Engineer: The binder covers a mostly helical face of Helicobacter acyl carrier protein, where exposed hydrophobic side chains lie among acidic ones.

The target sequence is: MEINNKVIREILQEIDILGEVDELSDDLGLVDQGVDSLDMANLYLKLEEHFGIKIPDSDLHLVQSINGIREYLKERAQ

The starting design, a 67-residue minibinder, is: SRELMRAFEKIIRRFDARVAQIRQEAVDAGGTEEHRAAAEDLVRQLKGKADAMIRYAYEEHERRAAQ

Here is the predicted structure of the unmutated complex.
């Protein structure tokens, strides 16, 4: 499975965040764009399930944006 | 504020809906004790991540306010 921003946006759609996934910036933090902390928790559990990884609490600073998540997954899921 | 409370209520509803979804998926899979135990483990993991993310956001807010 190719790890790119399209796949990450598809997972964001699955969790039904408030607002339009297509309008989110790839570089800005998702929380800074209005995604709440509980949606982020849901996102992280979905990412773990889809890619078969664990995102420890100490890594949260690396997975705050779509671009950050893409790079994290490329390093951990491959 | 009232706006903050409405936002929290919506967030809580969506979180509760996800918990309900995880549990329903166990029922749909067959509803065995193994399915229910796996669902409760996922619920525990979701709650742990929610706690961690709430703490992260609070600590980040405090860090930015101190700058």
């Amino acid at each position: 499975m190719e790890i790119n921003n399209k796949v990450i946006r598809e997972i964001l759609q699955e969790i039904d965040i408030l607002g339009e996934v297509d309008e989110l910036s790839d570089d800005l933090g998702l929380v800074d764009q209005g995604v709440d902390s509980l949606d982020m928790a849901n996102l992280y559990l979905k990412l773990e399930e889809h890619f078969g990884i664990k995102i420890p609490d100490s890594d949260l600073h690396l997975v705050q944006s779509i671009n950050g998540i893409r790079e994290y997954l490329k390093e951990r899921a491959q | 504020s009232r706006e903050l409370m409405r936002a929290f209520e919506k967030i809580i509803r969506r979180f509760d809906a996800r918990v309900a979804q995880i549990r329903q998926e166990a029922v749909d899979a067959g509803g065995t004790e193994e399915h229910r135990a796996a669902a409760e483990d996922l619920v525990r993991q979701l709650k742990g991540k929610a706690d961690a993310m709430i703490r992260y956001a609070y600590e980040e807010h405090e860090r930015r306010a101190a700058q």

How do they meet?

Analyst: The binder's first helix lies against target L18, D36, L38 and D39. Its second runs across the target from S37 to E48 and also reaches D57, L60, H61 and Q64. Every structure and outcome here is computed, with no measured affinity behind it. Each variant is compared with the template, meaning the best design so far.

Engineer: What does R14F do in the first helix?

Analyst: It makes a much poorer predicted binder. Binder R14 forms salt bridges with target D36 and D39, hydrogen-bonds to the D16 backbone and rests against L18. The variant cannot be placed reliably on the target, so its contacts are unknown. Phenylalanine has neither charge nor a side-chain hydrogen-bond donor, which probably makes it ill suited to this acidic patch.

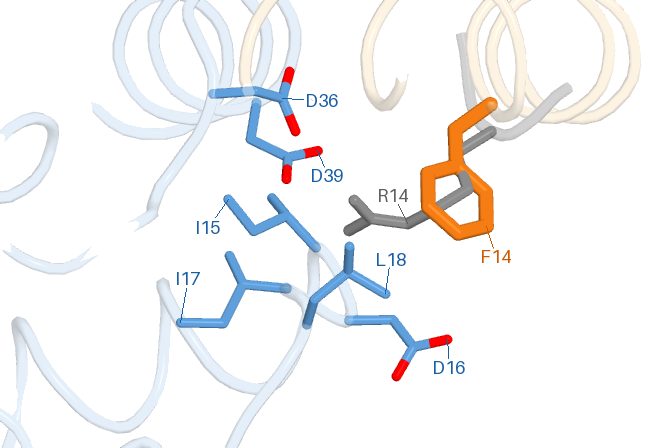
R14F is overlaid on the template's pose near target D16, L18, D36 and D39, with the old side chain gray, the new one orange and target residues blue. The close-ups each come from a single predicted structure, whose polar contacts are dashed; only those that persist from model to model count as bonds in the text.

Engineer: And F15Y, next door?

Analyst: Predicted binding is about the same, so the template stays. Either ring lies against target L38. Binder I11 loses its contacts and R14 its backbone hydrogen bond, while binder L46 picks up target L38. The added hydroxyl seems tolerated but finds no partner.

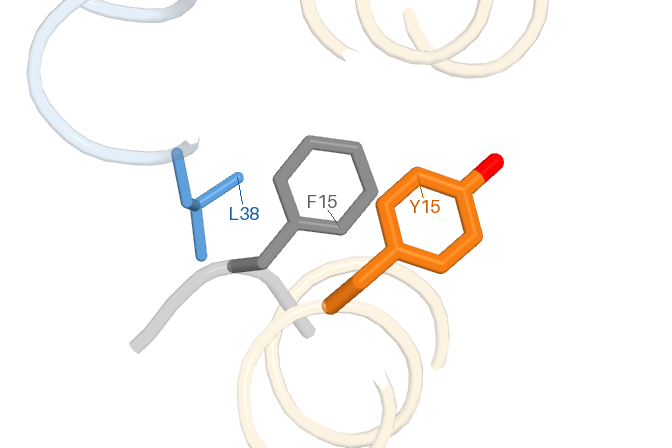
F15Y is shown beside target L38.

Engineer: How does L46M fare in the second helix?

Analyst: It leaves the modelled stability essentially unchanged and is not kept. Leucine touches target A41, N42 and L45, whereas methionine holds only L45, and binder R18 also lets go of target N42. A flexible hydrophobic side chain appears adequate despite the narrower contact.

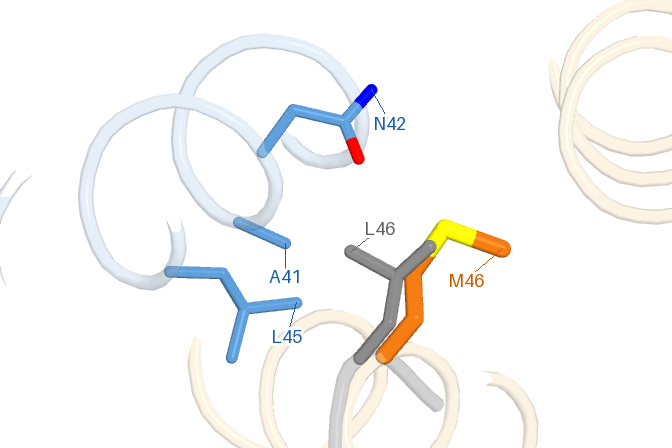
L46M is shown with target A41, N42 and L45.

Engineer: What about I54N?

Analyst: This substitution is predicted to stabilize the complex, and the variant becomes the template. Isoleucine leans on target L38, while asparagine hydrogen-bonds to target S37. Binder M53 also reaches target L60, although R14 and K49 each give up some packing. A polar partner for the serine plausibly outweighs the lost hydrophobic contact.

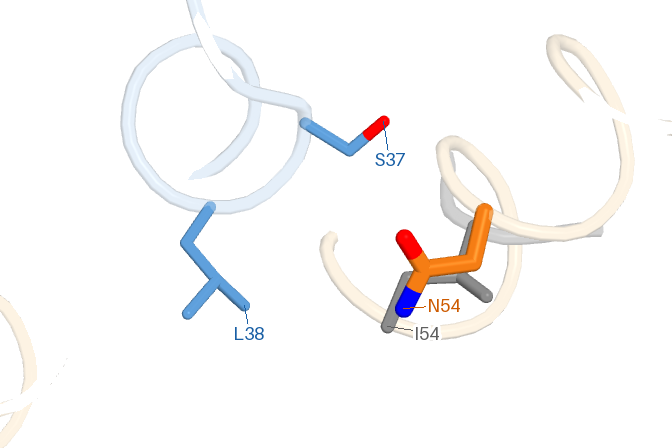
I54N is shown with target S37 and L38.

Engineer: What happens with A50F, one helical turn away?

Analyst: The result is a much better predicted binder, and F50 joins N54 in the template. Alanine only grazes target L38 and A41, but the ring sits against S37 and L38. Binder I11 gains contact with target S37 and binder R14 with L38, while R18 loses contacts both favorable and unfavorable. The ring probably fills space that alanine leaves empty.

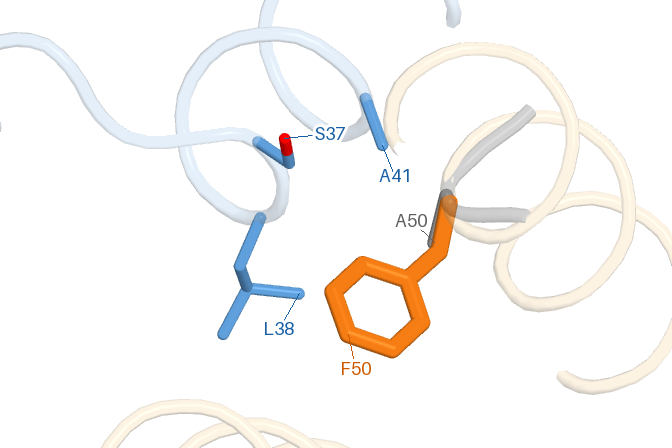
A50F is shown with target S37, L38 and A41.

Engineer: And M53Q?

Analyst: It makes little difference to predicted binding, so methionine stays. Glutamine preserves the packing against target S37, M40 and Y44 and adds hydrogen bonds to Y44 and Q64, while binder I11 loses target S37. The new bonds may only repay the cost of taking an amide out of water.

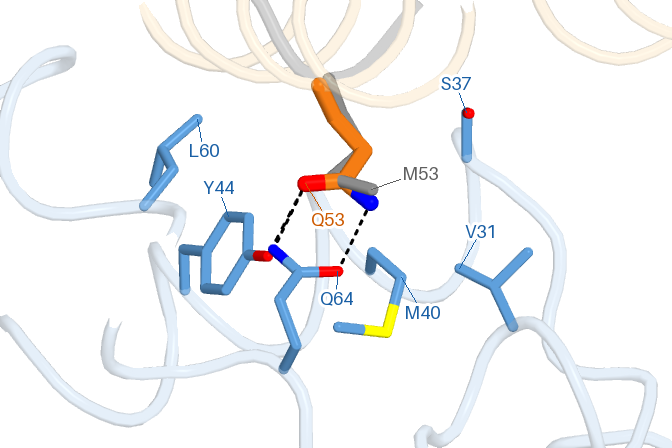
M53Q is shown among target S37, M40, Y44 and Q64.

Engineer: What comes of K49Y and F50Y together?

Analyst: The pair is predicted to destabilize the complex greatly. In the template, binder K49 lies along target A41, Y44 and L45, forms a salt bridge with E48 and hydrogen-bonds to the I55 backbone, while F50 covers target S37 and L38. No dependable arrangement emerges for the variant. Losing the charge could matter, as could burying a hydroxyl at position 50, but this variant cannot separate the two.

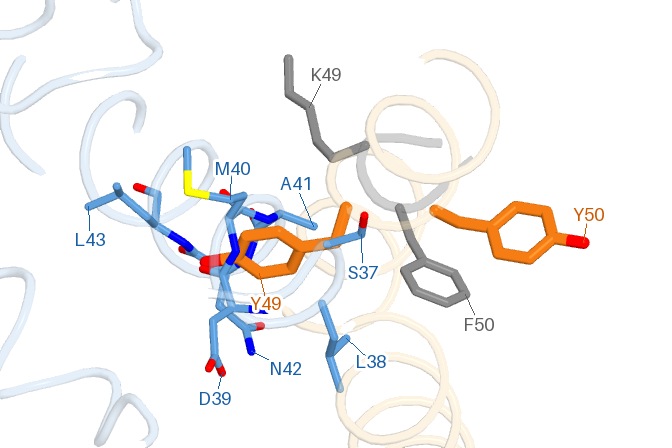
The K49Y and F50Y variant is overlaid on the template's pose near target S37, L38, M40 and A41.

Engineer: How about F50I alone?

Analyst: That is a poorer predicted binder. Isoleucine touches target L38 and A41 but misses S37, and binder I11 loses its hold on target D36, S37 and L38. New hydrogen bonds from binder R18 and Q45 do not make up the difference. A broad ring seems to fit here better than a shorter, branched side chain.

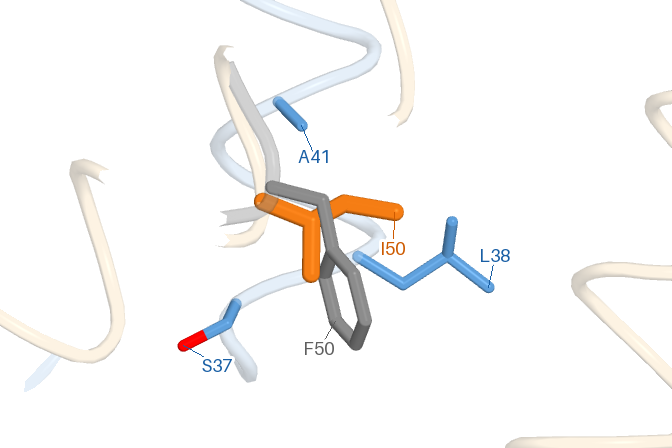
F50I is shown with target S37, L38 and A41.

Engineer: What is the effect of A52R?

Analyst: Predicted binding is far poorer. Alanine sits against target D57, and arginine keeps that contact, adds a salt bridge to it and reaches L60. Meanwhile, binder R55 loses its own bridge to target D57, and binder L46 parts from target L38. The arginine may simply displace its neighbor, but the contacts do not explain so large a drop.

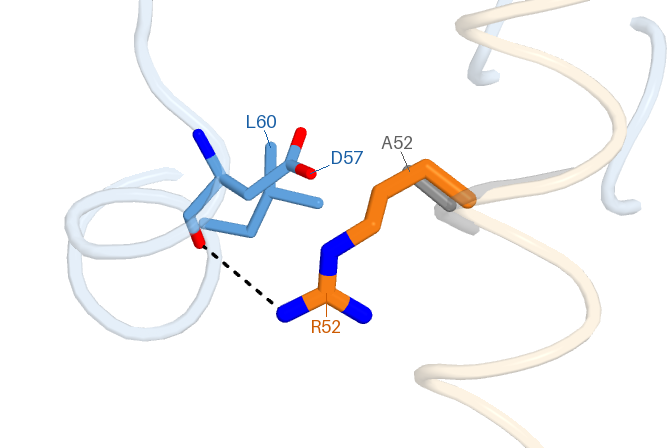
A52R is shown with target D57 and L60.

Engineer: Back in the first helix, what does F15I do?

Analyst: It is expected to destabilize the complex, so F15 remains. Both side chains touch target L38, but in the variant binder I11 loses target D36 and S37, and binder Q45 trades packing on target L45 for a hydrogen bond to K54. Since tyrosine is tolerated here, an aromatic ring may seat this helix better than isoleucine does.

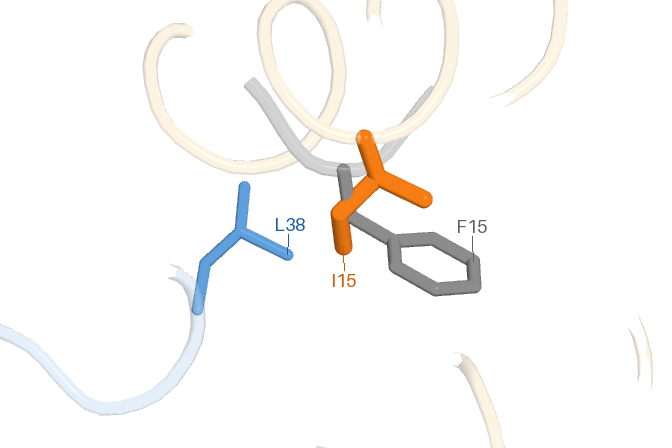
F15I is shown beside target L38.

Engineer: And I11A combined with A57I?

Analyst: Together they give a better predicted binder, and both enter the template. Binder I11 rests on target D36, S37 and L38, whereas alanine only brushes D36 and S37. Position 57 goes the other way, from a faint touch on target S37 to packing against V31 and S37. The added bulk there may outweigh what position 11 gives up, though neither substitution can be credited alone.

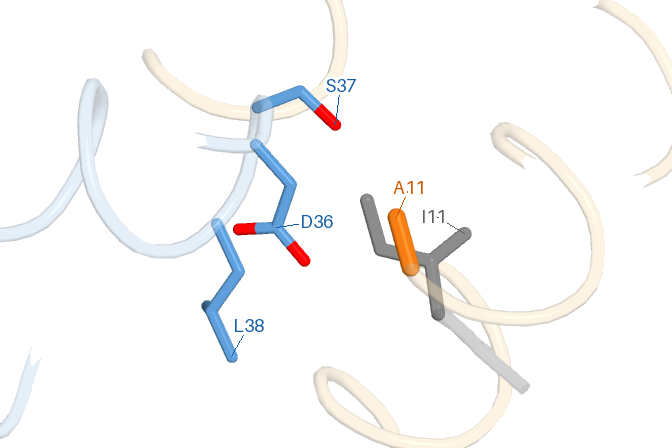
I11A is shown with target D36, S37 and L38.

Engineer: What does Y56W change?

Analyst: Very little in predicted binding, and tyrosine stays. Both residues lie against target L60, H61 and Q64. The larger ring finds no new partner, which suggests that either aromatic covers this patch adequately.

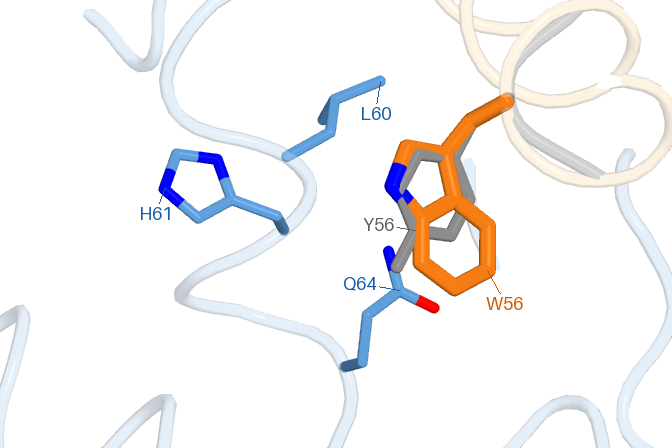
Y56W is shown with target L60, H61 and Q64.

Engineer: How do R14H and L46F behave together?

Analyst: They make a far poorer predicted binder. Histidine only skims target D36 and L38, losing arginine's salt bridges to D36 and D39 and its contact with L18. Phenylalanine at 46 keeps target N42 and L45 but loses L38 and A41. A shorter, mostly neutral residue at 14 is a likely cause, consistent with R14F, although L46F may contribute.

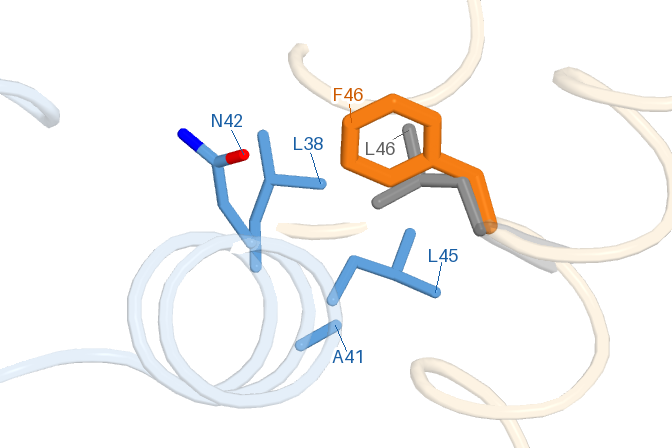
L46F is shown with target L38, A41, N42 and L45.

Engineer: What about R36L with Y56W?

Analyst: The modelled complex is about as stable as before, and neither is adopted. Binder position 36 makes no lasting contact with the target as arginine or leucine, and tryptophan again meets the same target residues as tyrosine. With Y56W neutral alone, R36L appears neutral too.

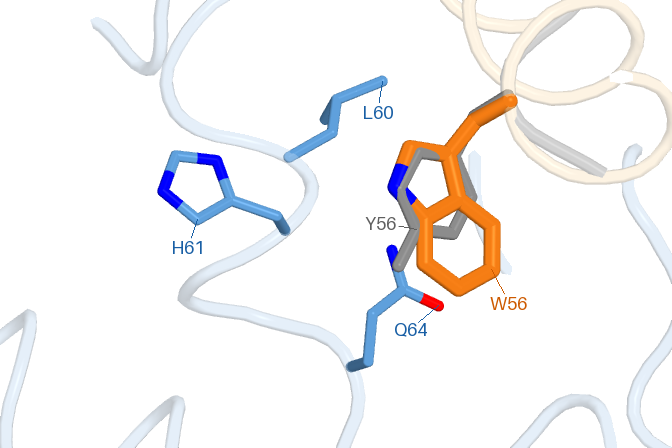
Y56W in the paired variant is shown with target L60, H61 and Q64.

Engineer: And K49F?

Analyst: It is predicted to destabilize the complex severely. The variant has no trustworthy placement from which to read contacts. Phenylalanine is hydrophobic, like lysine's stem, but cannot replace the charged tip that engages target E48 and the I55 backbone. That loss is a plausible cause, and it would fit the variant containing K49Y as well.

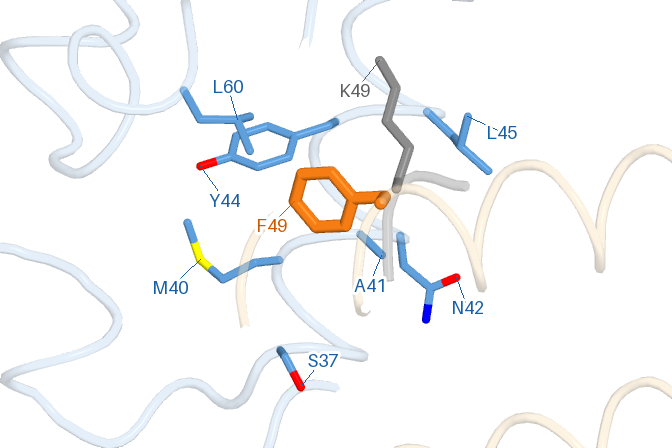
K49F is overlaid on the template's pose near target A41, Y44 and L45.

Engineer: What follows from R55Q?

Analyst: Predicted binding holds level, and the template is unchanged. Binder R55 has only a marginal contact with target D57 in this template, and glutamine has no persistent one, so there is probably little to lose.

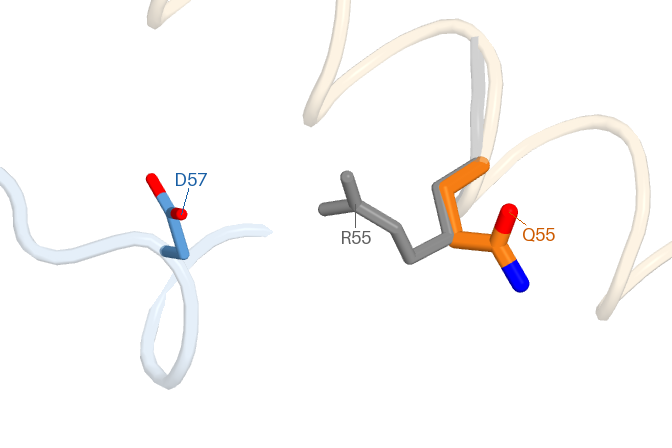
R55Q is shown beside target D57.

Engineer: Which design ranks highest overall?

Analyst: The one carrying I11A, A50F, I54N and A57I. It is a much better predicted binder than the start, with a confidently modelled interface.

Its sequence is: SRELMRAFEKAIRRFDARVAQIRQEAVDAGGTEEHRAAAEDLVRQLKGKFDAMNRYIYEEHERRAAQ

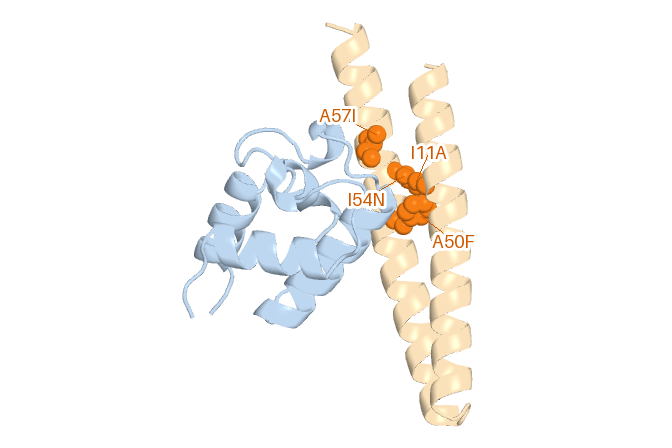
The whole final complex is shown with the target pale blue, the binder pale orange and the side chains that differ from the start as orange spheres.

Engineer: So what does this target want from a binder?

Analyst: The predictions favor hydrophobic cover around target S37 and L38, flanked by long, positively charged side chains. Binder R14 pairs with target D36 and D39, and binder K49 with target E48 and the I55 backbone. Around the center, they favor phenylalanine at binder position 50, an aromatic at 15, leucine or methionine at 46, and asparagine at 54 to hydrogen-bond with target S37. Isoleucine at 57, reaching target V31, is favored in combination with alanine at 11. Position 53 accepts methionine or glutamine, and 56 tyrosine or tryptophan.

They disfavor aromatic replacements for binder R14 or K49, isoleucine in place of the rings at 15 or 50, and arginine in place of the small A52. Even on this acidic surface, a new salt bridge or hydrogen bond does not ensure a better predicted binder.